Refining a nanobody against the TssL protein of Pseudoalteromonas

The surface at issue is a compact patch that joins a greasy, aromatic helix face to a loop carrying both acidic and basic side chains, with a strand at its edge. It belongs to the type VI secretion system protein TssL, long form, from unclassified Pseudoalteromonas, and the sequence used may be one domain of it. The type VI secretion system is a machine with which bacteria inject toxic proteins into neighboring cells.

Target sequence: MVVKKSNDRIRISIKSESLFNQGNSQLLPSFQPILEKLALSLEGTKGRILITGHTDDTPISTDRYPSNWHLSLARATQVANSMAKSTNLSGRLWPEGKGAAEPIASNSDSASRSLNRRIEIDLLF

The binder is a nanobody, a single antibody domain that reaches its target mainly through three loops, CDR1 to CDR3. Its residues are numbered sequentially along the chain shown.

Starting nanobody: QVQLVESGGGLVQAGGSLRLSCAASGSTSGIILMGWYRQAPGKQRELVAAIDSRGKIKYADSVKGRFTLSRDNAKNTVYLQMNSLKPEDTAVYYCNVLLDEAYWGQGTQVTVSS

Predicted structure:
């Protein structure tokens, strides 16, 4: 989990492998308490909370997830649902899926690709 | 589980119109997307239009301005109004909903003759 503050937001970045099994949008039980604590800490703040799912550029096209967009959106939505469950955040949470469209590292090697497989949680000022 | 009931396909002349509908029933709480894909013979299934839970709609470039997706939230139903139909729109049209994963209808044939 990496936290960065900029002029217009606080961004929390989480590797997808910490949150989900490969090819799946179901949250891992081990991470659910961490998301719950994060959501509780956000209740004292104001503003939109954008939750954005990202993949690497390995194309997926299955009946279960027809595209990287579908998988990334399903993942962001599951994070948002988990964060809303015990909090007052539901109207502030905005899940989005970006698929592979917004890489932060090269997709040319395994280590760089793993950086692209992530959820970003943005508290917007 | 989710059940999808599609209707509205058929044969139409080029320039004509059709309206597809898809009703979702069962465990429909938490639907992320509802929409339509299509598959022509020998081609891969492609997105036509989808609407998310906030009402944001995405269209394929090939149908923008001609097709309109709308939703009746009370009935968990989406409608695809297809105007100015072309022979290239000939395909099986599949209703699709996304929850934890995608669920598909059986498909309805749309055939556009010249």
């Amino acid at each position: 989990m990496v936290v960065k503050k900029s002029n217009d937001r606080i961004r929390i970045s989480i590797k997808s492998e910490s949150l989900f099994n490969q090819g799946n949008s179901q949250l891992l039980p081990s991470f659910q308490p961490i998301l719950e604590k994060l959501a509780l800490s956000l209740e004292g703040t104001k503003g939109r909370i954008l939750i954005t799912g990202h993949t690497d550029d390995t194309p997926i096209s299955t009946d279960r997830y027809p595209s990287n967009w579908h998988l990334s959106l399903a993942r962001a939505t599951q994070v948002a649902n988990s964060m809303a469950k015990s909090t007052n955040l539901s109207g502030r949470l905005w899940p989005e899926g970006k698929g592979a469209a917004e890489p932060i590292a090269s997709n040319s090697d395994s280590a760089s690709r793993s950086l692209n497989r992530r959820i970003e949680i943005d508290l917007l000022f | 589980q989710v059940q999808l009931v599609e209707s509205g396909g058929g044969l139409v002349q080029a320039g004509g119109s059709l309206r597809l509908s898809c009703a979702a029933s069962g465990s429909t709480s938490g639907i992320i997307l509802m929409g339509w894909y299509r598959q022509a013979p020998g081609k891969q299934r492609e997105l036509v239009a989808a609407i998310d839970s906030r009402g944001k709609i995405k269209y394929a470039d090939s149908v923008k301005g001609r097709f309109t997706l709308s939703r009746d939230n009370a009935k968990n139903t989406v409608y695809l109004q297809m105007n100015s139909l072309k022979p290239e729109d000939t395909a099986v049209y599949y209703c699709n909903v996304l929850l934890d994963e995608a669920y598909w209808g059986q498909g309805t044939q749309v055939t556009v003759s010249s």

All structures and binding effects here are computed, not measured, and may be mistaken.

In the starting model, Ile32 and Leu33 of CDR1 lie against the target's helix, at Trp69, Leu73 and Thr77. In CDR2, Lys58 covers Trp69 and Arg54 covers Trp94 on the strand. CDR3 and the nearby framework handle the loop: the binder's Glu101 pairs with Arg64, its Arg45 with Asp63, and its Ala102 and Trp104 rest on Pro66. Leu98 of CDR3 sits on His70. Each step below mutates one or two binder residues and is compared with the running best, which is at first this starting design.

1. The first step combines N96R and L98I, both in CDR3, and the modelled interface deteriorates greatly. In the running best, Asn96 only grazes the target's His70, while Leu98 packs against it. The variant is not placed reliably enough for its new contacts to be read. Ile98 is as greasy as Leu98, so the contacts give no clear reason for so large a loss, and the two mutations cannot be separated. The starting design stays the running best.

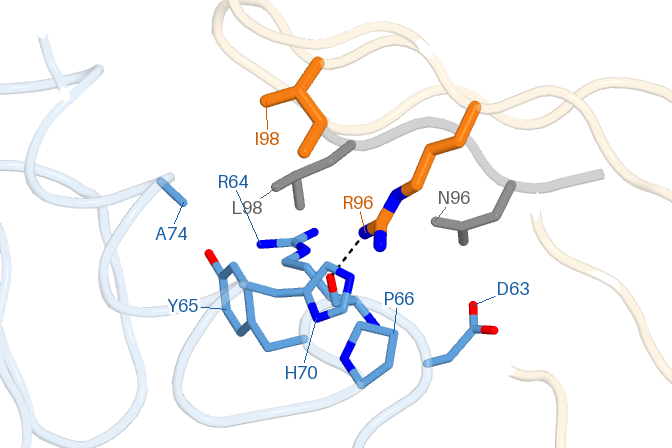
The mutations N96R and L98I near target residues Arg64, Pro66 and His70, with the old side chains in gray, the new ones in orange and the target's residues in blue. The close-ups each come from a single predicted structure, whose polar contacts are dashed; some don't hold up in repeat predictions, and the text doesn't count them.

2. D100L and E101D, neighbors in CDR3, are tried together, and the pair comes out behind in the prediction. Asp100 holds Ser25 and Tyr65 of the target through its backbone, and Glu101 forms a salt bridge with Arg64. No trustworthy arrangement of the new side chains emerges. Asp101 keeps the negative charge but is shorter than Glu, so it may reach Arg64 less well. How much Leu100 contributes is unknown, and neither mutation is kept.

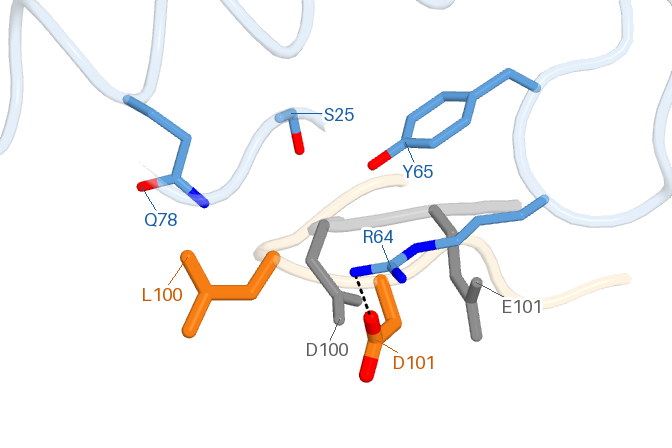
The mutations D100L and E101D beside target residues Ser25, Arg64, Tyr65 and Gln78.

3. This step joins L98V to D100E in CDR3, and the pair is computed to be strongly unfavorable. Leu98 rests on His70 in the running best, and the backbone of Asp100 bonds to Ser25 and Tyr65. The variant's own contacts remain uncertain. Val is smaller than Leu and may cover His70 less fully, though D100E could equally be responsible. The starting design is retained.

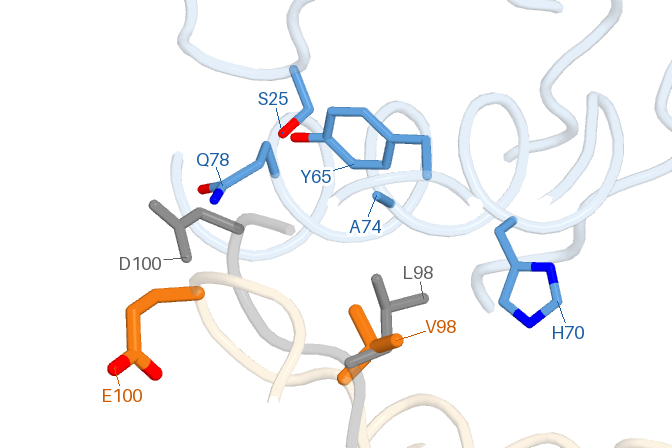
The mutations L98V and D100E, with target residues Ser25, Tyr65, His70, Ala74 and Gln78.

4. L98N and A102Y, again in CDR3, make a variant that is inferior by the computed score. Before the change, Leu98 covers His70, while Ala102 shares a backbone-to-backbone hydrogen bond with Arg64 and packs on Pro66. The model gives no dependable view of what Asn98 and Tyr102 touch. Tyr is far larger than Ala, and probably crowds a place where the chains run close together. The loss still belongs to the pair, and the running best does not change.

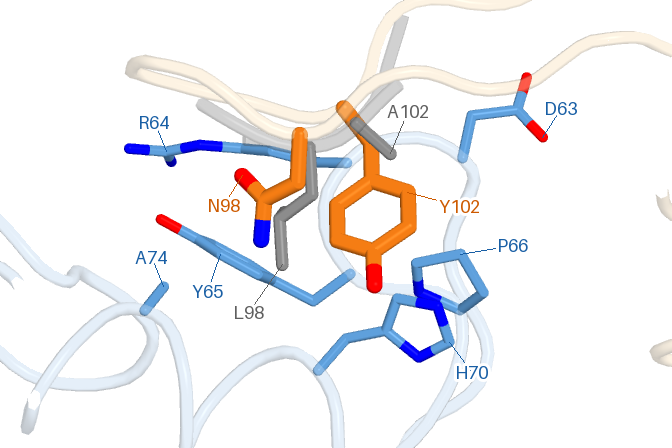
The mutations L98N and A102Y, laid onto the earlier design's pose, near target residues Arg64, Pro66 and His70.

5. L33I in CDR1 is paired with L98Y in CDR3, and the modelled interface deteriorates. Leu33 packs on Trp69 and Leu73 of the target's helix, and Leu98 on His70. Where the replacements settle cannot be said with confidence. Ile33 is a close relative of Leu, whereas Tyr98 is bulkier and more polar than the residue it replaces. That may make Tyr98 the harder change to absorb, but the step does not isolate it. Both leucines remain.

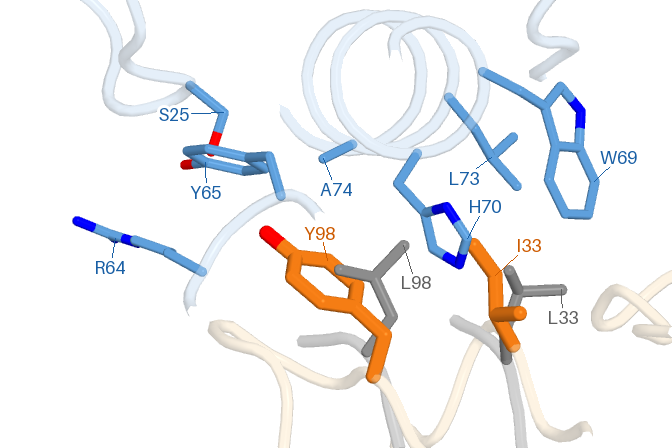
The mutations L33I and L98Y, with target residues Trp69, His70 and Leu73 among those drawn.

6. K58F, a single mutation in CDR2, comes out behind in the prediction. Lys58 lies along the target's Trp69, and the new contacts of Phe58 are not resolved. An aromatic side chain might be expected to suit a tryptophan, so the known contacts do not explain this result. Lys58 stays in the running best.

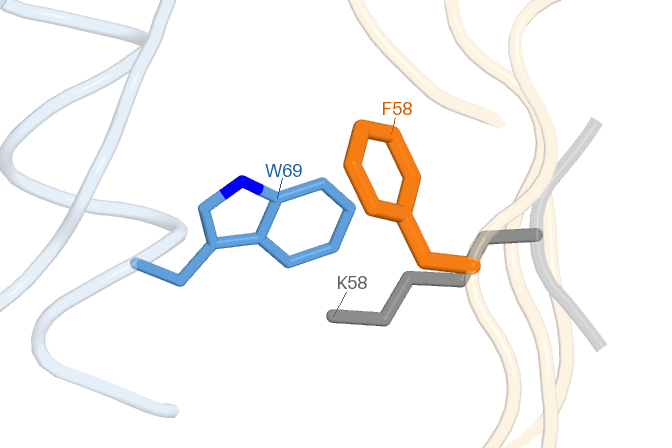
The mutation K58F beside target residue Trp69.

7. D52T, also in CDR2, is computed to be favorable, by a plain margin. Asp52 has no steady contact with the target, and Thr52 does little more than brush Trp69. The gain is therefore not one of many new contacts. A likely reason is that a small, uncharged side chain sits more easily near the greasy tryptophan than a charged one without a partner. D52T is carried forward, and the design that bears it becomes the running best.

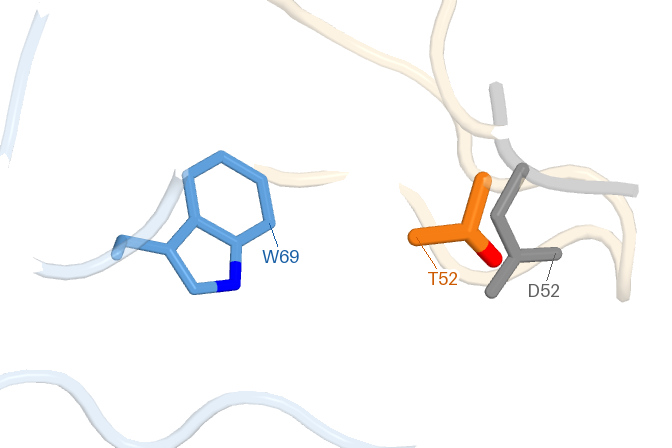
The mutation D52T beside target residue Trp69.

8. K58T in CDR2 and A102M in CDR3 are added to the new running best, and the result is far inferior by the computed score. Lys58 covers Trp69, and Ala102 bonds backbone to backbone with Arg64 while packing on Pro66. The altered contacts cannot be read from the model. Thr is much shorter than Lys and Met much longer than Ala, so either could disturb its site. Neither mutation is taken up.

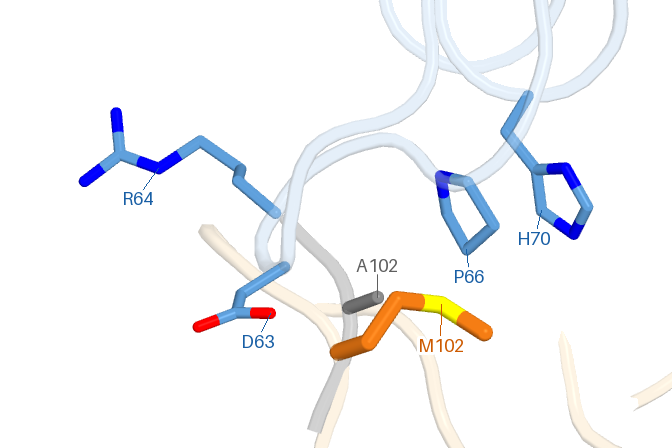
The mutation A102M, with target residues Asp63, Arg64, Pro66 and His70.

9. A102M is now tested alone, and the modelled interface deteriorates greatly. Ala102 is the same CDR3 residue, tucked against Arg64 and Pro66, and the model again gives no settled position for Met102. This step shows that Met102 is enough by itself for a large predicted loss, whatever K58T adds. The probable cause is size, since the longer side chain has to find room where Ala fits closely. Ala102 is kept.

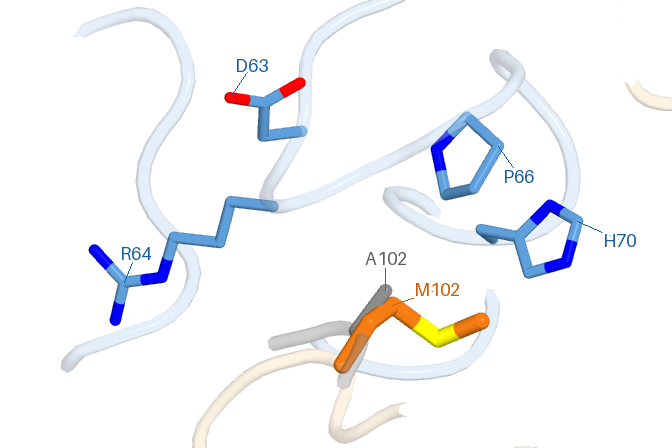
The single mutation A102M, with target residues Asp63, Arg64, Pro66 and His70.

10. L98D and D100G move the negative charge within CDR3, and the pair comes out far ahead in the prediction. Leu98 merely packs on His70. Asp98 still does so, and adds a hydrogen bond to His70 and a salt bridge with Arg64. Gly100 makes a backbone hydrogen bond to Arg64, where the backbone of Asp100 had bonded to Ser25 and Tyr65. Elsewhere, the binder's Tyr37 gains contact with Ser67 and gives up its packing on His70, Leu47 now reaches Trp69, and Glu101 loses its salt bridge with Arg64. The new charge pairing probably helps, but the step does not divide the gain between the two mutations. Both are carried forward with D52T.

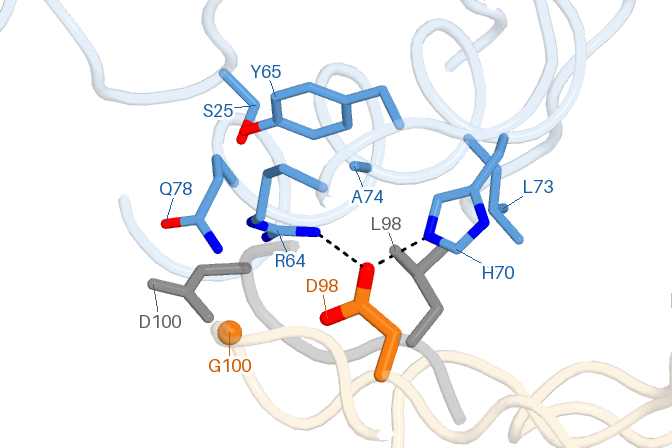
The mutations L98D and D100G, with target residues Ser25, Arg64, Tyr65 and His70 among those drawn.

11. A102G, a single mutation in CDR3, is computed to be strongly unfavorable. In the current model Ala102 packs on Arg64, and the contacts of Gly102 are left undetermined. Gly has no side chain to fill that space, and it also makes the loop more flexible, so either effect could account for the loss. Ala102 remains in the running best.

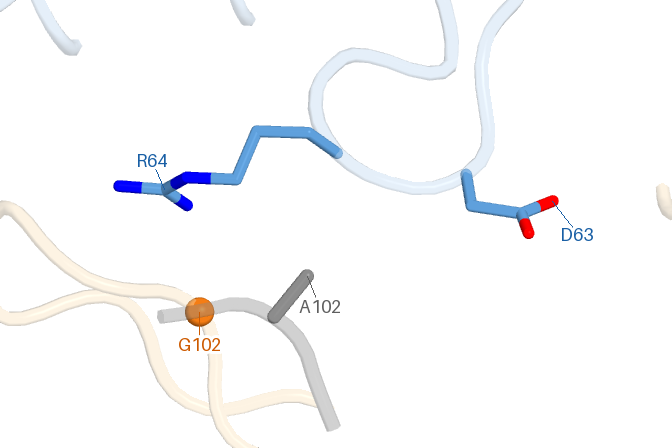
The mutation A102G, with target residues Asp63 and Arg64.

12. L33F in CDR1 is likewise made alone, and it is far inferior by the computed score. Leu33 now packs on Trp69, His70 and Leu73 together, which places it at the center of the helix face. No reliable position is found for Phe33. The ring is as greasy as Leu but bulkier, which suggests that this space is already well filled. Leu33 is retained.

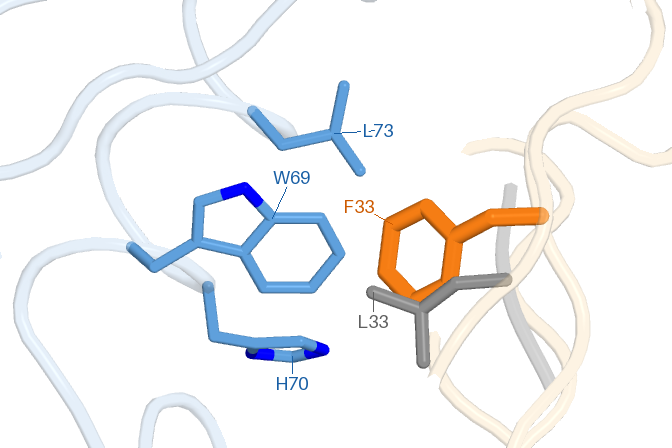
The mutation L33F, with target residues Trp69, His70 and Leu73.

13. K56S in CDR2 is combined with A102G in CDR3, and the modelled interface deteriorates greatly. Lys56 forms a salt bridge with the target's Glu96 but also lies close to Lys98, which has the same charge. Ala102 packs on Arg64. The variant's contacts are too uncertain to describe. A102G alone already brings a large predicted loss, so this result says little about Ser56. The running best is unchanged.

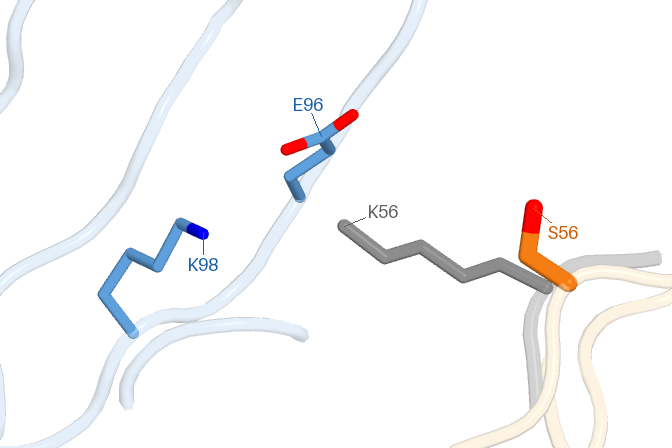
The mutation K56S, laid onto the earlier design's pose, with target residues Glu96 and Lys98.

14. K56S returns, this time with L99I in CDR3, and the pair comes out ahead in the prediction by a plain margin. Ser56 gives up the salt bridge with Glu96 and has no steady contact of its own, while residue 99 has none before or after. A salt bridge is lost and nothing visible replaces it, so the contacts do not explain the gain. Relief from the like charge of Lys98 may contribute. Which mutation matters is unknown, and both join D52T, L98D and D100G in the running best.

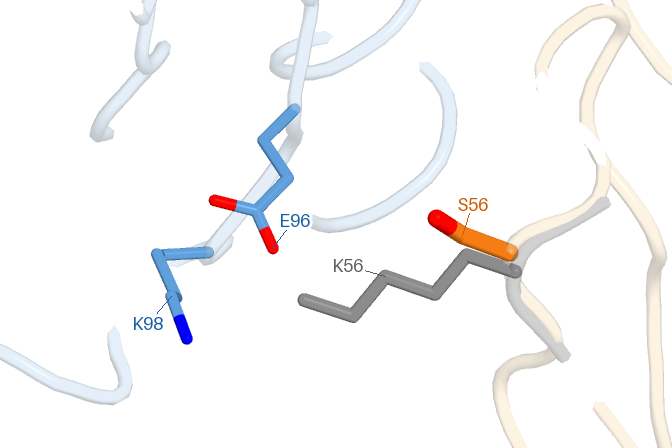
The mutation K56S, with target residues Glu96 and Lys98.

15. T52W in CDR2 and E101D in CDR3 together are computed to be strongly unfavorable. Thr52 by now packs on Trp69 and Leu73, whereas Glu101 makes only slight contact with Arg64. The model does not fix the new side chains. Trp is much larger than Thr and may not fit beside the target's own tryptophan, although the effect of E101D is not separated. Thr52 and Glu101 stay.

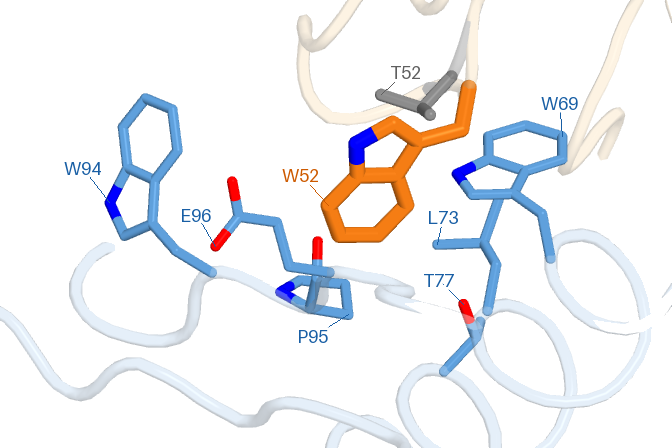
The mutation T52W, laid onto the earlier design's pose, with target residues Trp69, Leu73 and Trp94 among those drawn.

16. R54M in CDR2 is joined to D98Q in CDR3, and the variant is far inferior by the computed score. The side chain of Arg54 hydrogen-bonds to the backbone of Ser90 and Leu93 and packs on Trp94. Asp98 holds both Arg64 and His70. The replacements have no dependable placement. Both mutations remove a charge, and uncharged Gln cannot form the salt bridge that Asp98 makes with Arg64, which is a likely part of the loss. Arg54 and Asp98 are kept.

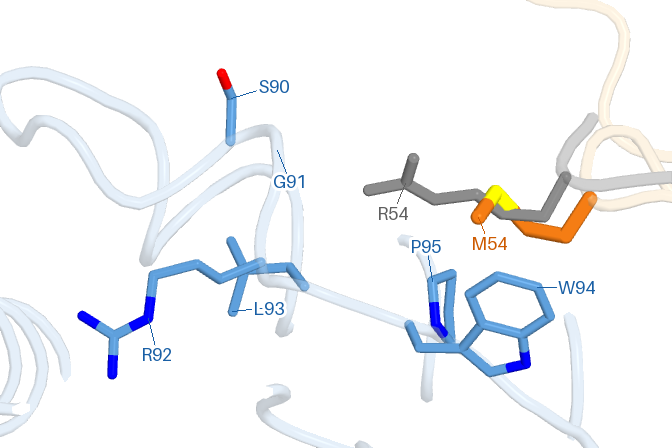
The mutation R54M, with target residues Ser90, Leu93 and Trp94 among those drawn.

17. T52D in CDR2 and G100Y in CDR3 are made together, and the modelled interface deteriorates, though not drastically. Here the new contacts can be read. Tyr100 keeps the backbone hydrogen bond to Arg64, packs on Gln78 and bonds to Asn81. Asp52, however, only skims Leu73, where Thr52 packs on both Trp69 and Leu73, and Arg54 loses its hydrogen bond to the backbone of Ser90. The added contacts of Tyr100 seemingly do not repay these losses. The running best stands.

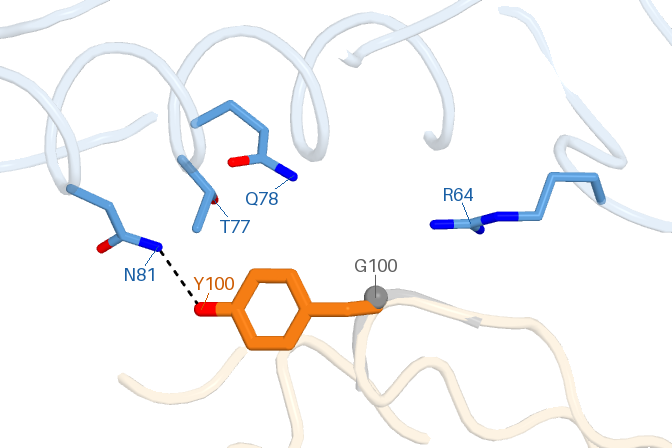
The mutation G100Y, with target residues Arg64, Thr77, Gln78 and Asn81.

18. I32R and L33F, adjacent in CDR1, are introduced together, and the pair comes out far behind in the prediction. Ile32 packs on Leu73 and Thr77, and Leu33 on Trp69, His70 and Leu73. The variant's contacts cannot be assigned. Phe33 already brings a large predicted loss by itself in an earlier background, so the share of Arg32 is unclear, though a charge is an unlikely substitute for Ile against Leu73. Neither mutation is adopted.

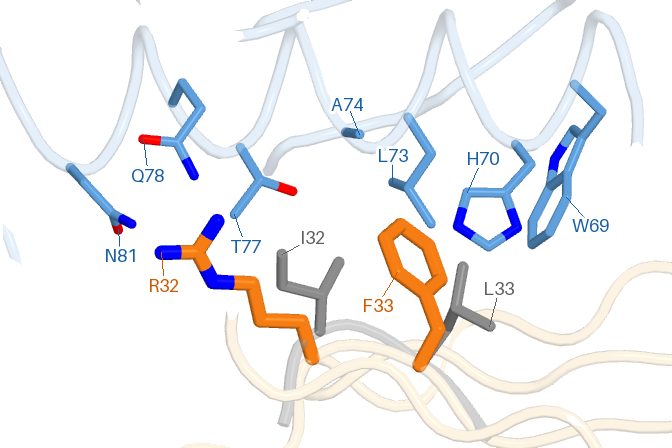
The mutations I32R and L33F, laid onto the earlier design's pose, with target residues Trp69, His70, Leu73 and Thr77 among those drawn.

The best design overall is therefore the one reached with K56S and L99I. It differs from the start by D52T, K56S, L98D, L99I and D100G. It is predicted to be far superior to the starting design, and its modelled interface is a confident one.

Final nanobody: QVQLVESGGGLVQAGGSLRLSCAASGSTSGIILMGWYRQAPGKQRELVAAITSRGSIKYADSVKGRFTLSRDNAKNTVYLQMNSLKPEDTAVYYCNVDIGEAYWGQGTQVTVSS

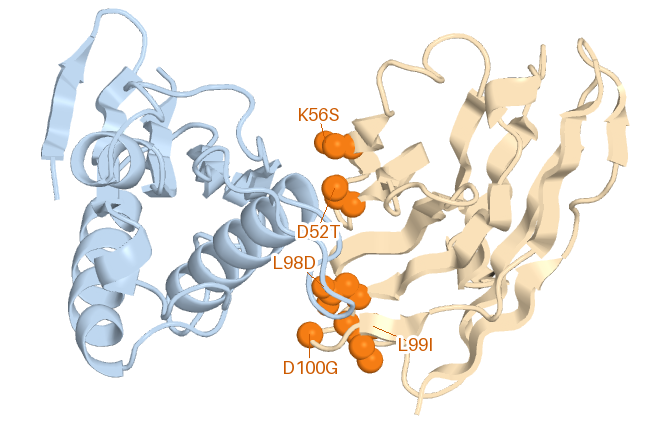
The whole final complex, with the target in pale blue, the binder in pale orange and the side chains that differ from the start as orange spheres.

Taken together, the predictions favor a binder that treats the two halves of this surface differently. Against the helix, at Trp69, His70 and Leu73, they favor medium-sized greasy side chains in CDR1. Leu33 is the clearest case, since Phe in its place loses heavily even alone. Ile32 appears to do similar work, but its replacement by Arg is tested only alongside L33F. In CDR2, a small uncharged residue suits position 52: Thr is preferred to Asp in a direct comparison, while Trp fares badly only in company with another mutation. Lys58 is better than Phe over Trp69, for reasons the contacts leave open.

Against the loop, the predictions favor a negative charge at position 98, facing Arg64 and His70. The evidence is strong but shared, because L98D arrives with D100G and D98Q is tested with R54M. Gly100 belongs to the same favorable pair. Position 102 calls for Ala itself, as both the larger Met and the smaller Gly bring large predicted losses on their own. At the strand edge, Arg54 is worth keeping for its bonds to the backbone of Ser90 and Leu93, though its loss is never tested alone. Lys56 seems dispensable despite its salt bridge with Glu96, at least when L99I accompanies the change. What the predictions advise against is bulk at positions 33 and 102 and, more tentatively, a charge at position 52 or a side chain at position 98 that cannot pair with Arg64.